The target is the glycine cleavage system H protein.

Target sequence: MNFPQNVKYTNEHEWIRLEGDVAYVGITDYAQEQLGDIVFVDIPTEGETLEAGEVFGTIEVVKTISDLFLPVAGEVVEQNPALEENPELVNKDPYGEGWLIKMKPANAADLDNLLDAEGYKAVVNA

Starting nanobody, numbered sequentially along its chain: EVQLVESGGGLVQPGRSLTLSCAASGSISIKTRMGWYRQAPGKQRELVAAIKGKRIAYADSVKGRFTISRDNAKNSIYLQMNSLRPEDTALYYCARRGHGKGPTFYWGQGTQVTVSS

Co-folded model of the target and the binder:
Amino acid sequence: MNFPQNVKYTNEHEWIRLEGDVAYVGITDYAQEQLGDIVFVDIPTEGETLEAGEVFGTIEVVKTISDLFLPVAGEVVEQNPALEENPELVNKDPYGEGWLIKMKPANAADLDNLLDAEGYKAVVNA
Amino acid sequence: EVQLVESGGGLVQPGRSLTLSCAASGSISIKTRMGWYRQAPGKQRELVAAIKGKRIAYADSVKGRFTISRDNAKNSIYLQMNSLRPEDTALYYCARRGHGKGPTFYWGQGTQVTVSS
């Protein structure tokens, strides 16, 4: 189970990595393993500004659909175009090519309130 | 407001075929995720088949027997159901993925499929 140190985590199994003025958001290696093979990723909120904890999209496996919660308030700038034809990238490379959205945080300091890798390991092992 | 109307259900003998249709209000694009779900009495609703762009997903229980298709000119999807079994008996629903902050899916009223001797 991979827990990168260069991202922040939520209790809902999302990660966020700030890179300059934008941040990448995805689901954790734990979450993709629990879900299984992903068949669709739907991000209907591209271009919208949302609050922390609002649903920004869904991930669909054959048996169920899971909501995706925005880690911090901000604008959903772009969904990952590769996931239209290759949603399995979320399974294969959840912290890299399997990113879900780019977003612009309303306040970058909000990431300081999220979990680091050690805090997230405690959520997974609780 | 999105409306979905299913048709084509009925009572058929095992081994026979049915085609279900679902007409959607408004335009559907190739990027619109559409699908068929079913619910047997006492069970949870389960995915049967879904289509978005070029990608199609099937439940394992129907692979090789059922085929989903889409006709964007008619704003419709179809489910060709071959080699029907008693286990396929259910209320079949059409579903369309919602946009923006509305509901995740829009659902039809359902069409009953009963497979019995």

All structures and binding outcomes described here are computed predictions, not measurements.

## Candidate 1: K52S

In the binder's CDR2, K52 rests on target F40, hydrogen-bonds to the V41 backbone and forms salt bridges with D42 and E84. The prediction is that K52S weakens binding. No reliable complex emerges, but serine is probably too short to keep these contacts, and it offers the two acids no positive charge.

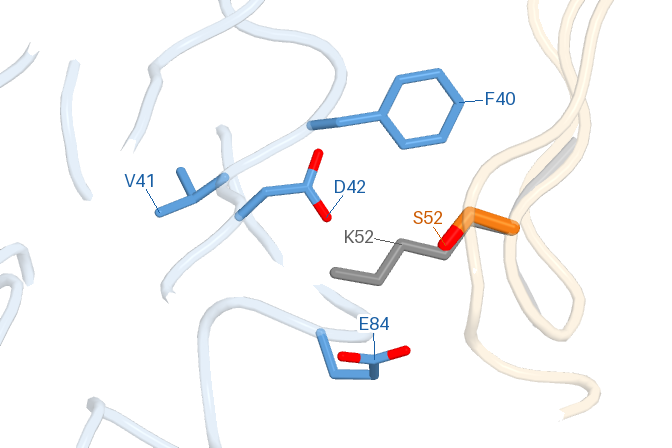
K52S is overlaid on the parent's pose, with the old side chain gray, the new one orange, and target F40, V41, D42 and E84 blue. These views use one predicted model apiece and draw its polar contacts as dashes; the discussion ignores those that don't recur across predictions.

## Candidate 2: A57F

A57F enlarges a CDR2 alanine that lies against target V39 and F40. Relative to the parent sequence, the change seems to disfavor complex formation in the model. The candidate cannot be placed with confidence, perhaps because the ring needs more room than the site provides.

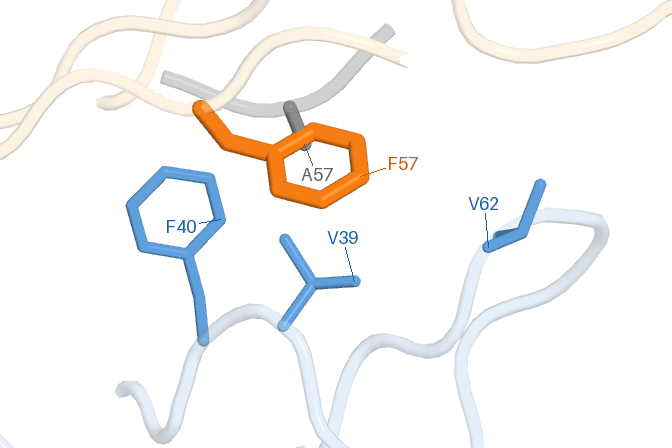
A57F is shown with target V39, F40 and V62.

## Candidate 3: H99F

H99F replaces a CDR3 histidine that only grazes target P44. For binding, the candidate is predicted to be inferior to the parent sequence. Its bound position is uncertain, and so faint an original contact does not explain the loss.

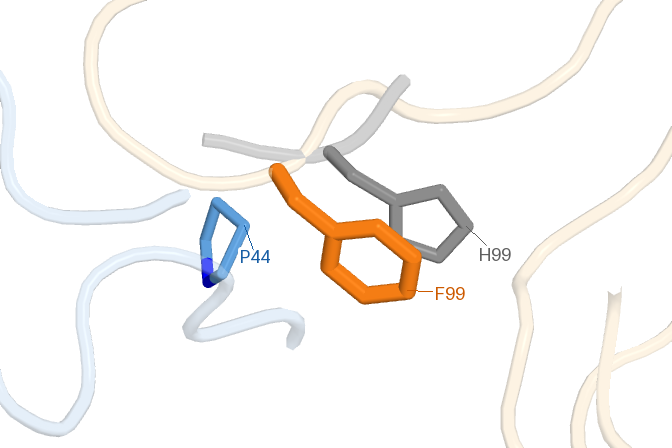
H99F is shown with target P44.

## Candidate 4: R97T

R97, in CDR3, lies against target D42 and P44, forming a salt bridge with D42 and a hydrogen bond with T58. With R97T, predicted binding appears about the same, and the change is not kept.

T97 touches only target D42, but binder R33 now pairs with that acid, and binder Y37 hydrogen-bonds to target E60. These additions may offset the loss of the arginine.

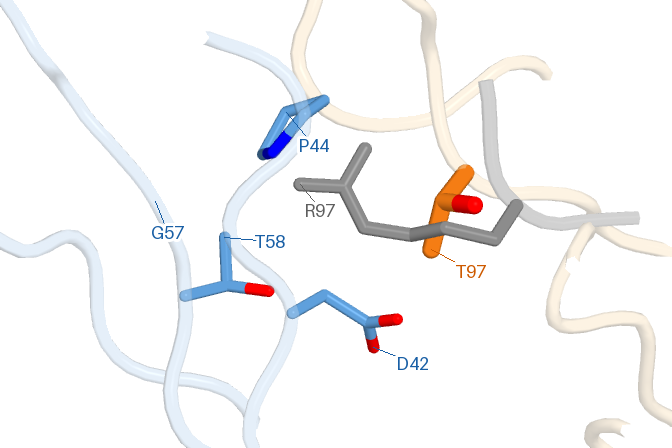
R97T is shown with target D42, P44 and T58.

## Candidate 5: P103A

P103A replaces a CDR3 proline that has no lasting contact with the target. The modelled interaction gains strength over the parent sequence, and the change is carried forward.

A103 touches target I65, and its backbone hydrogen-bonds to D67. Unlike proline, alanine has an amide hydrogen to donate, which may account for this bond. Nearby, binder K101 gains contacts with target T45 and V55 and a salt bridge with E54.

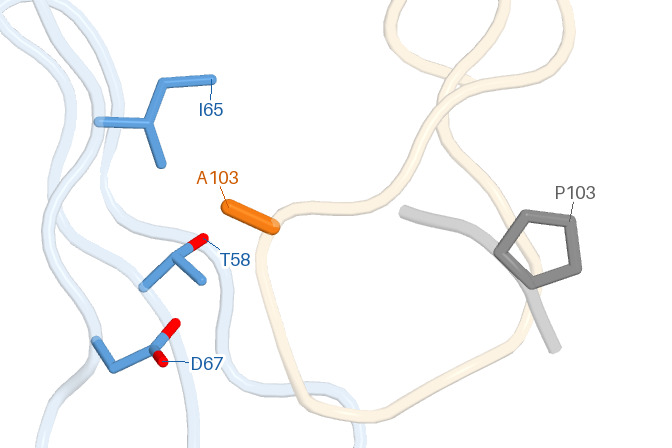
P103A is shown with target T58, I65 and D67, the earlier binder overlaid on the new pose.

## Candidate 6: R33L

In CDR1, R33 forms a salt bridge with target E60. R33L is expected to weaken binding. The model finds no dependable arrangement, plausibly because an uncharged leucine cannot pair with the glutamate.

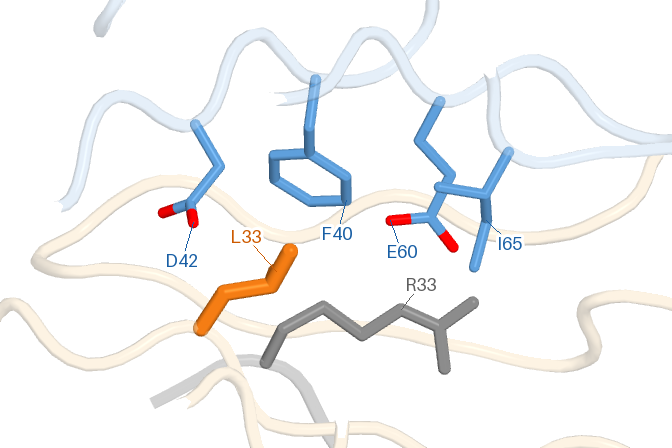
R33L is shown with target F40, D42, E60 and I65.

## Candidate 7: K52Y

In the current parent sequence, K52 touches target F40, bonds to the V41 backbone and pairs with D42. By comparison, K52Y is predicted to disfavor complex formation strongly. No clear binding mode remains. Like serine, tyrosine removes the charge, and its bulk may add a steric penalty.

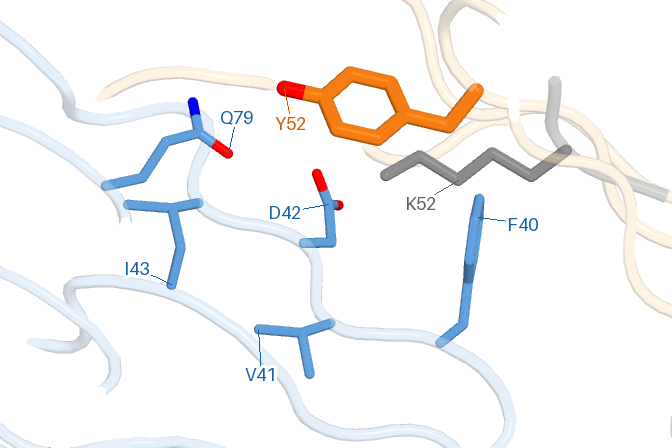
K52Y is shown with target F40, V41 and D42.

## Candidate 8: A57K

A57K puts a long, charged side chain where the binder's alanine meets target V39 and F40. The computed binding is far inferior to that of the parent sequence. The complex is poorly defined, and a likely cause is that lysine crowds a nonpolar patch while bringing a charge that is costly to bury.

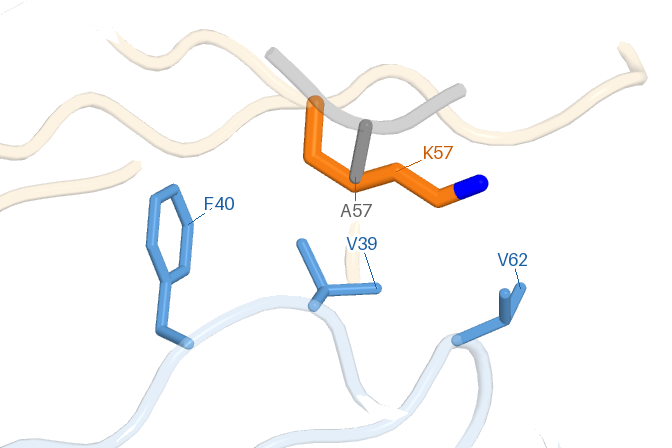
A57K is shown with target V39, F40 and V62.

## Candidate 9: R97Y

Binder R97 pairs with target D42 and hydrogen-bonds to T58. The modelled interaction of the R97Y variant loses strength against the parent sequence.

Y97 lies on target D42, P44 and T58 without either polar bond. Binder R33 and Y37 gain bonds as they do with threonine, and binder G100 makes a backbone hydrogen bond with target P44. However, binder K101 loses its packing against target T45 and V55, as does binder A103 against target I65, suggesting that the ring unsettles CDR3.

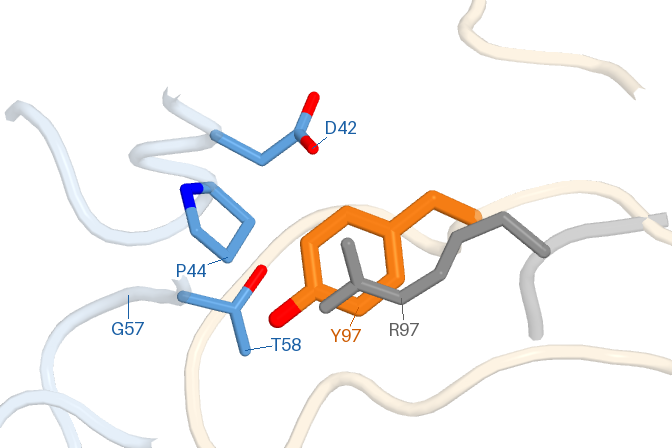
R97Y is shown with target D42, P44 and T58.

## Candidate 10: R33Y

R33Y places a phenol ring at the binder position that pairs with target E60. The prediction is that binding weakens greatly. No trustworthy complex results, and tyrosine's hydroxyl is presumably a poor substitute for a positive charge.

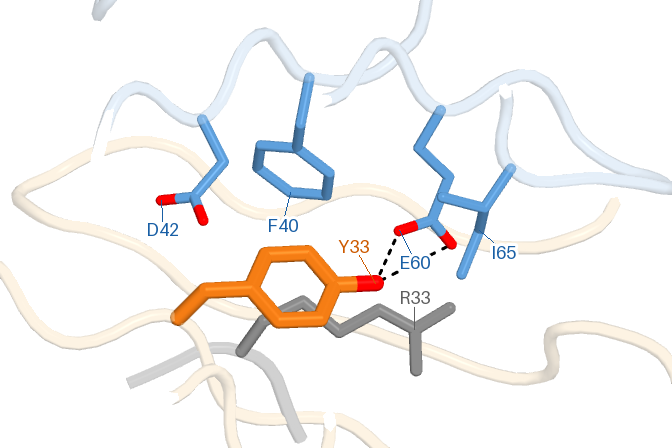
R33Y is shown with target F40, D42, E60 and I65.

## Candidate 11: K101P

K101, in CDR3, touches target T45 and V55 and pairs with E54. Relative to the parent sequence, K101P seems to favor complex formation in the model, and it is kept.

P101 lies across target P44, T45, V55 and F56, while binder R97 gains contact with target I65. The broader packing, perhaps helped by a stiffer loop, apparently outweighs losing the E54 salt bridge and binder K52's bonds to target V41 and D42.

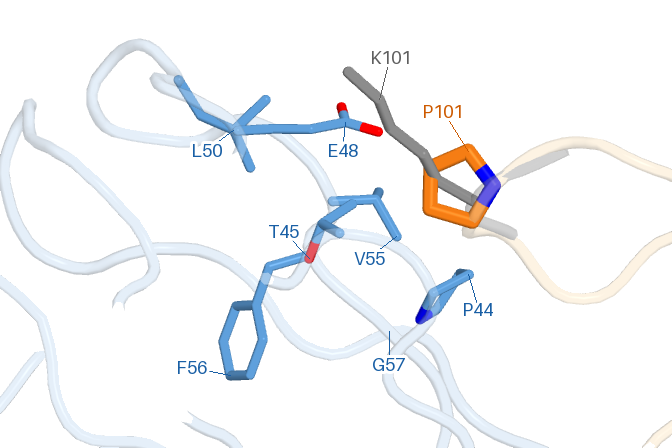
K101P is shown with target P44, T45, V55 and F56.

## Candidate 12: R55T

R55, in CDR2, hydrogen-bonds to the backbone of target V39 and rests against E85 and P87. R55T is predicted to make the binder far inferior to the parent sequence. Its placement becomes uncertain, and threonine probably lacks the reach to span this strand and helix of the target.

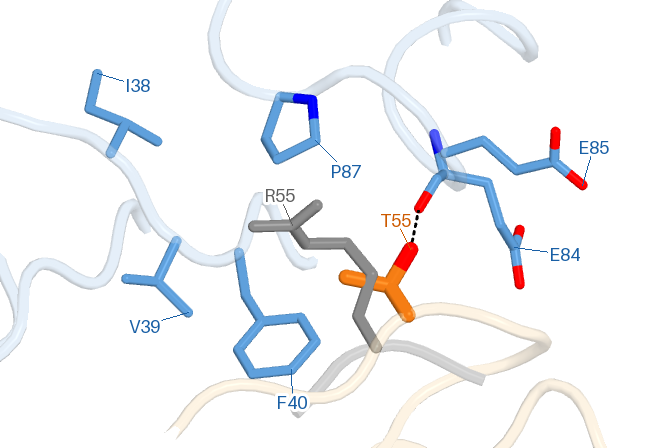
R55T is shown with target V39, E85 and P87.

## Candidate 13: R33F

R33F exchanges the binder's partner for target E60 for a nonpolar ring. With this change, computed binding appears greatly diminished. Again no convincing complex forms. Leucine, tyrosine and phenylalanine all remove the charge, which points to the lost salt bridge as a shared cause.

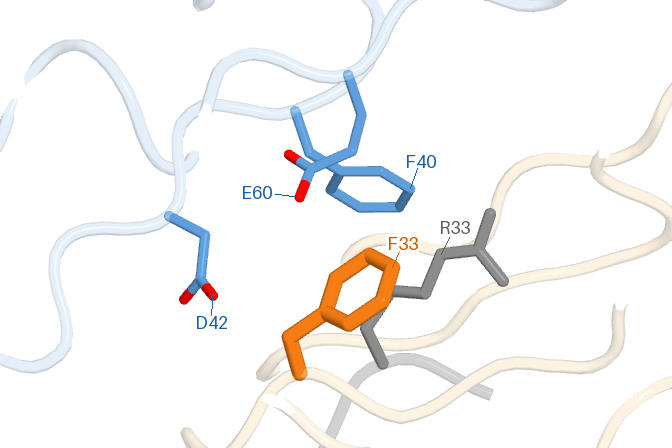
R33F is shown with target F40, D42 and E60.

## Candidate 14: A103K

Binder A103 touches target I65 and bonds to D67 through its backbone. The A103K variant's predicted interaction is much weaker than that of the parent sequence. Its geometry is unresolved. Lysine keeps the amide hydrogen, so the side chain is the likelier problem, perhaps being too large to fit despite the nearby acid.

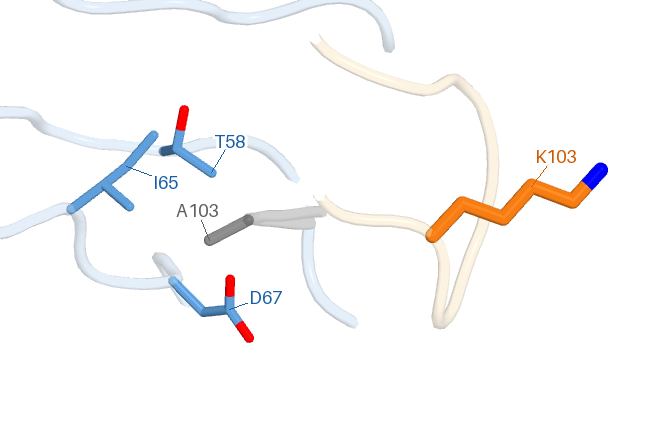
A103K is overlaid on the parent's pose, with target T58, I65 and D67.

## Candidate 15: R97K

Binder R97 now pairs with target D42, hydrogen-bonds to T58 and touches I65. R97K is expected to strengthen binding, and it joins the parent sequence.

K97 keeps the salt bridge and packs against all three residues, although the hydrogen bond is gone. The slimmer lysine may fit more comfortably while supplying the same charge.

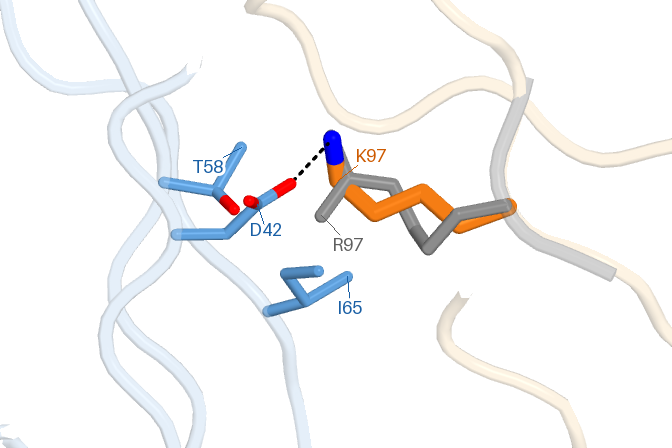
R97K is shown with target D42, T58 and I65.

## Candidate 16: I56T

I56T alters a CDR2 residue with no persistent target contact. In predicted binding, the candidate is superior to the parent sequence, and the change is retained. T56 only brushes target F40, so the contacts do not explain the gain.

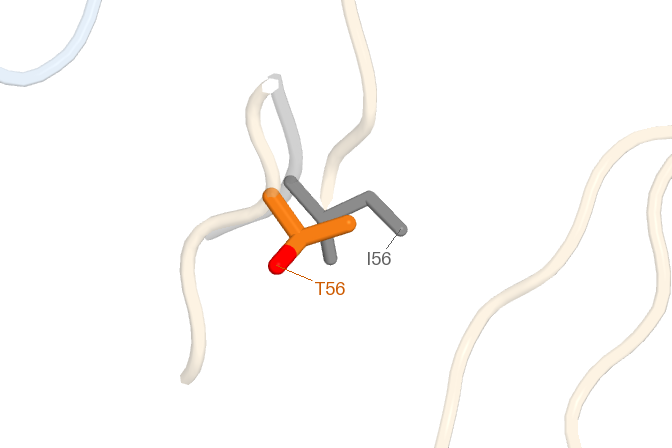
I56T is shown with no target residue near enough to draw.

## Candidate 17: A57G

A57G removes the binder methyl group that meets target V39 and F40. In its presence, modelled binding appears sharply diminished. No well-defined complex remains, possibly because glycine gives up the packing and loosens the backbone. Together with A57F and A57K, this suggests a site closely matched to alanine.

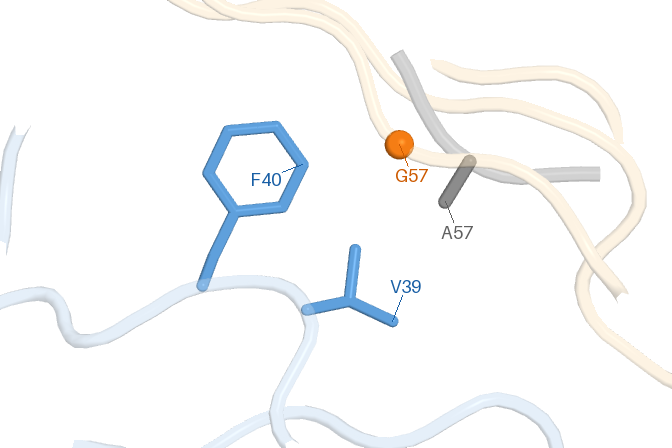
A57G is shown with target V39 and F40.

## What the target wants from a binder

The best design carries I56T+R97K+K101P+P103A. It is predicted to bind far better than the starting nanobody, with a confidently modelled interface.

Final sequence: EVQLVESGGGLVQPGRSLTLSCAASGSISIKTRMGWYRQAPGKQRELVAAIKGKRTAYADSVKGRFTISRDNAKNSIYLQMNSLRPEDTALYYCARKGHGPGATFYWGQGTQVTVSS

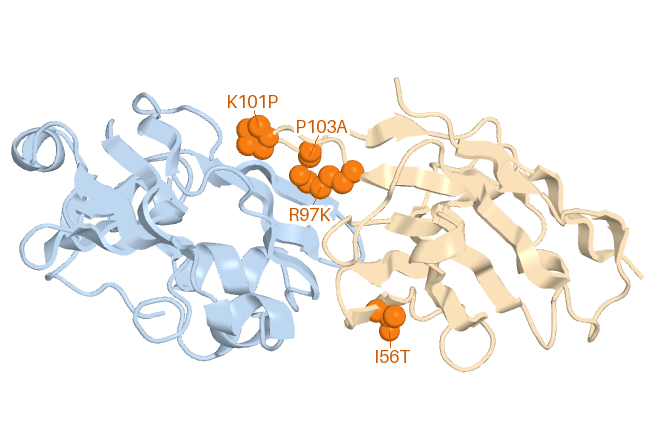
The final complex shows the target in pale blue and the binder in pale orange, with the changed side chains as orange spheres.

The predictions favor positive side chains facing the target's acids. In the final model, binder R33 pairs with target E60, binder K52 with target E84, and binder K97 with target D42. Position 97 is the most forgiving of these, since threonine roughly matches arginine, although lysine is preferred. Binder R55 appears to need its length to bond with the backbones of target V39 and E85 while resting on P87.

The predictions also favor closely fitted nonpolar contacts. Binder A50 and A57 meet target F40, with A57 also touching V39, and binder L47 meets target V62. In CDR3, P101 covers target P44, T45, V55 and F56, while binder A103 and F105 share target I65. Position 103 suits a small residue whose backbone can bond to target D67. Threonine is favored at binder position 56 for unclear reasons, and the preferences of binder positions 47, 50 and 105 remain untested.

In the binder, the predictions argue against removing the charge at 33 or 52, shortening 55, making 57 larger or smaller than alanine, and introducing tyrosine at 97, phenylalanine at 99 or lysine at 103.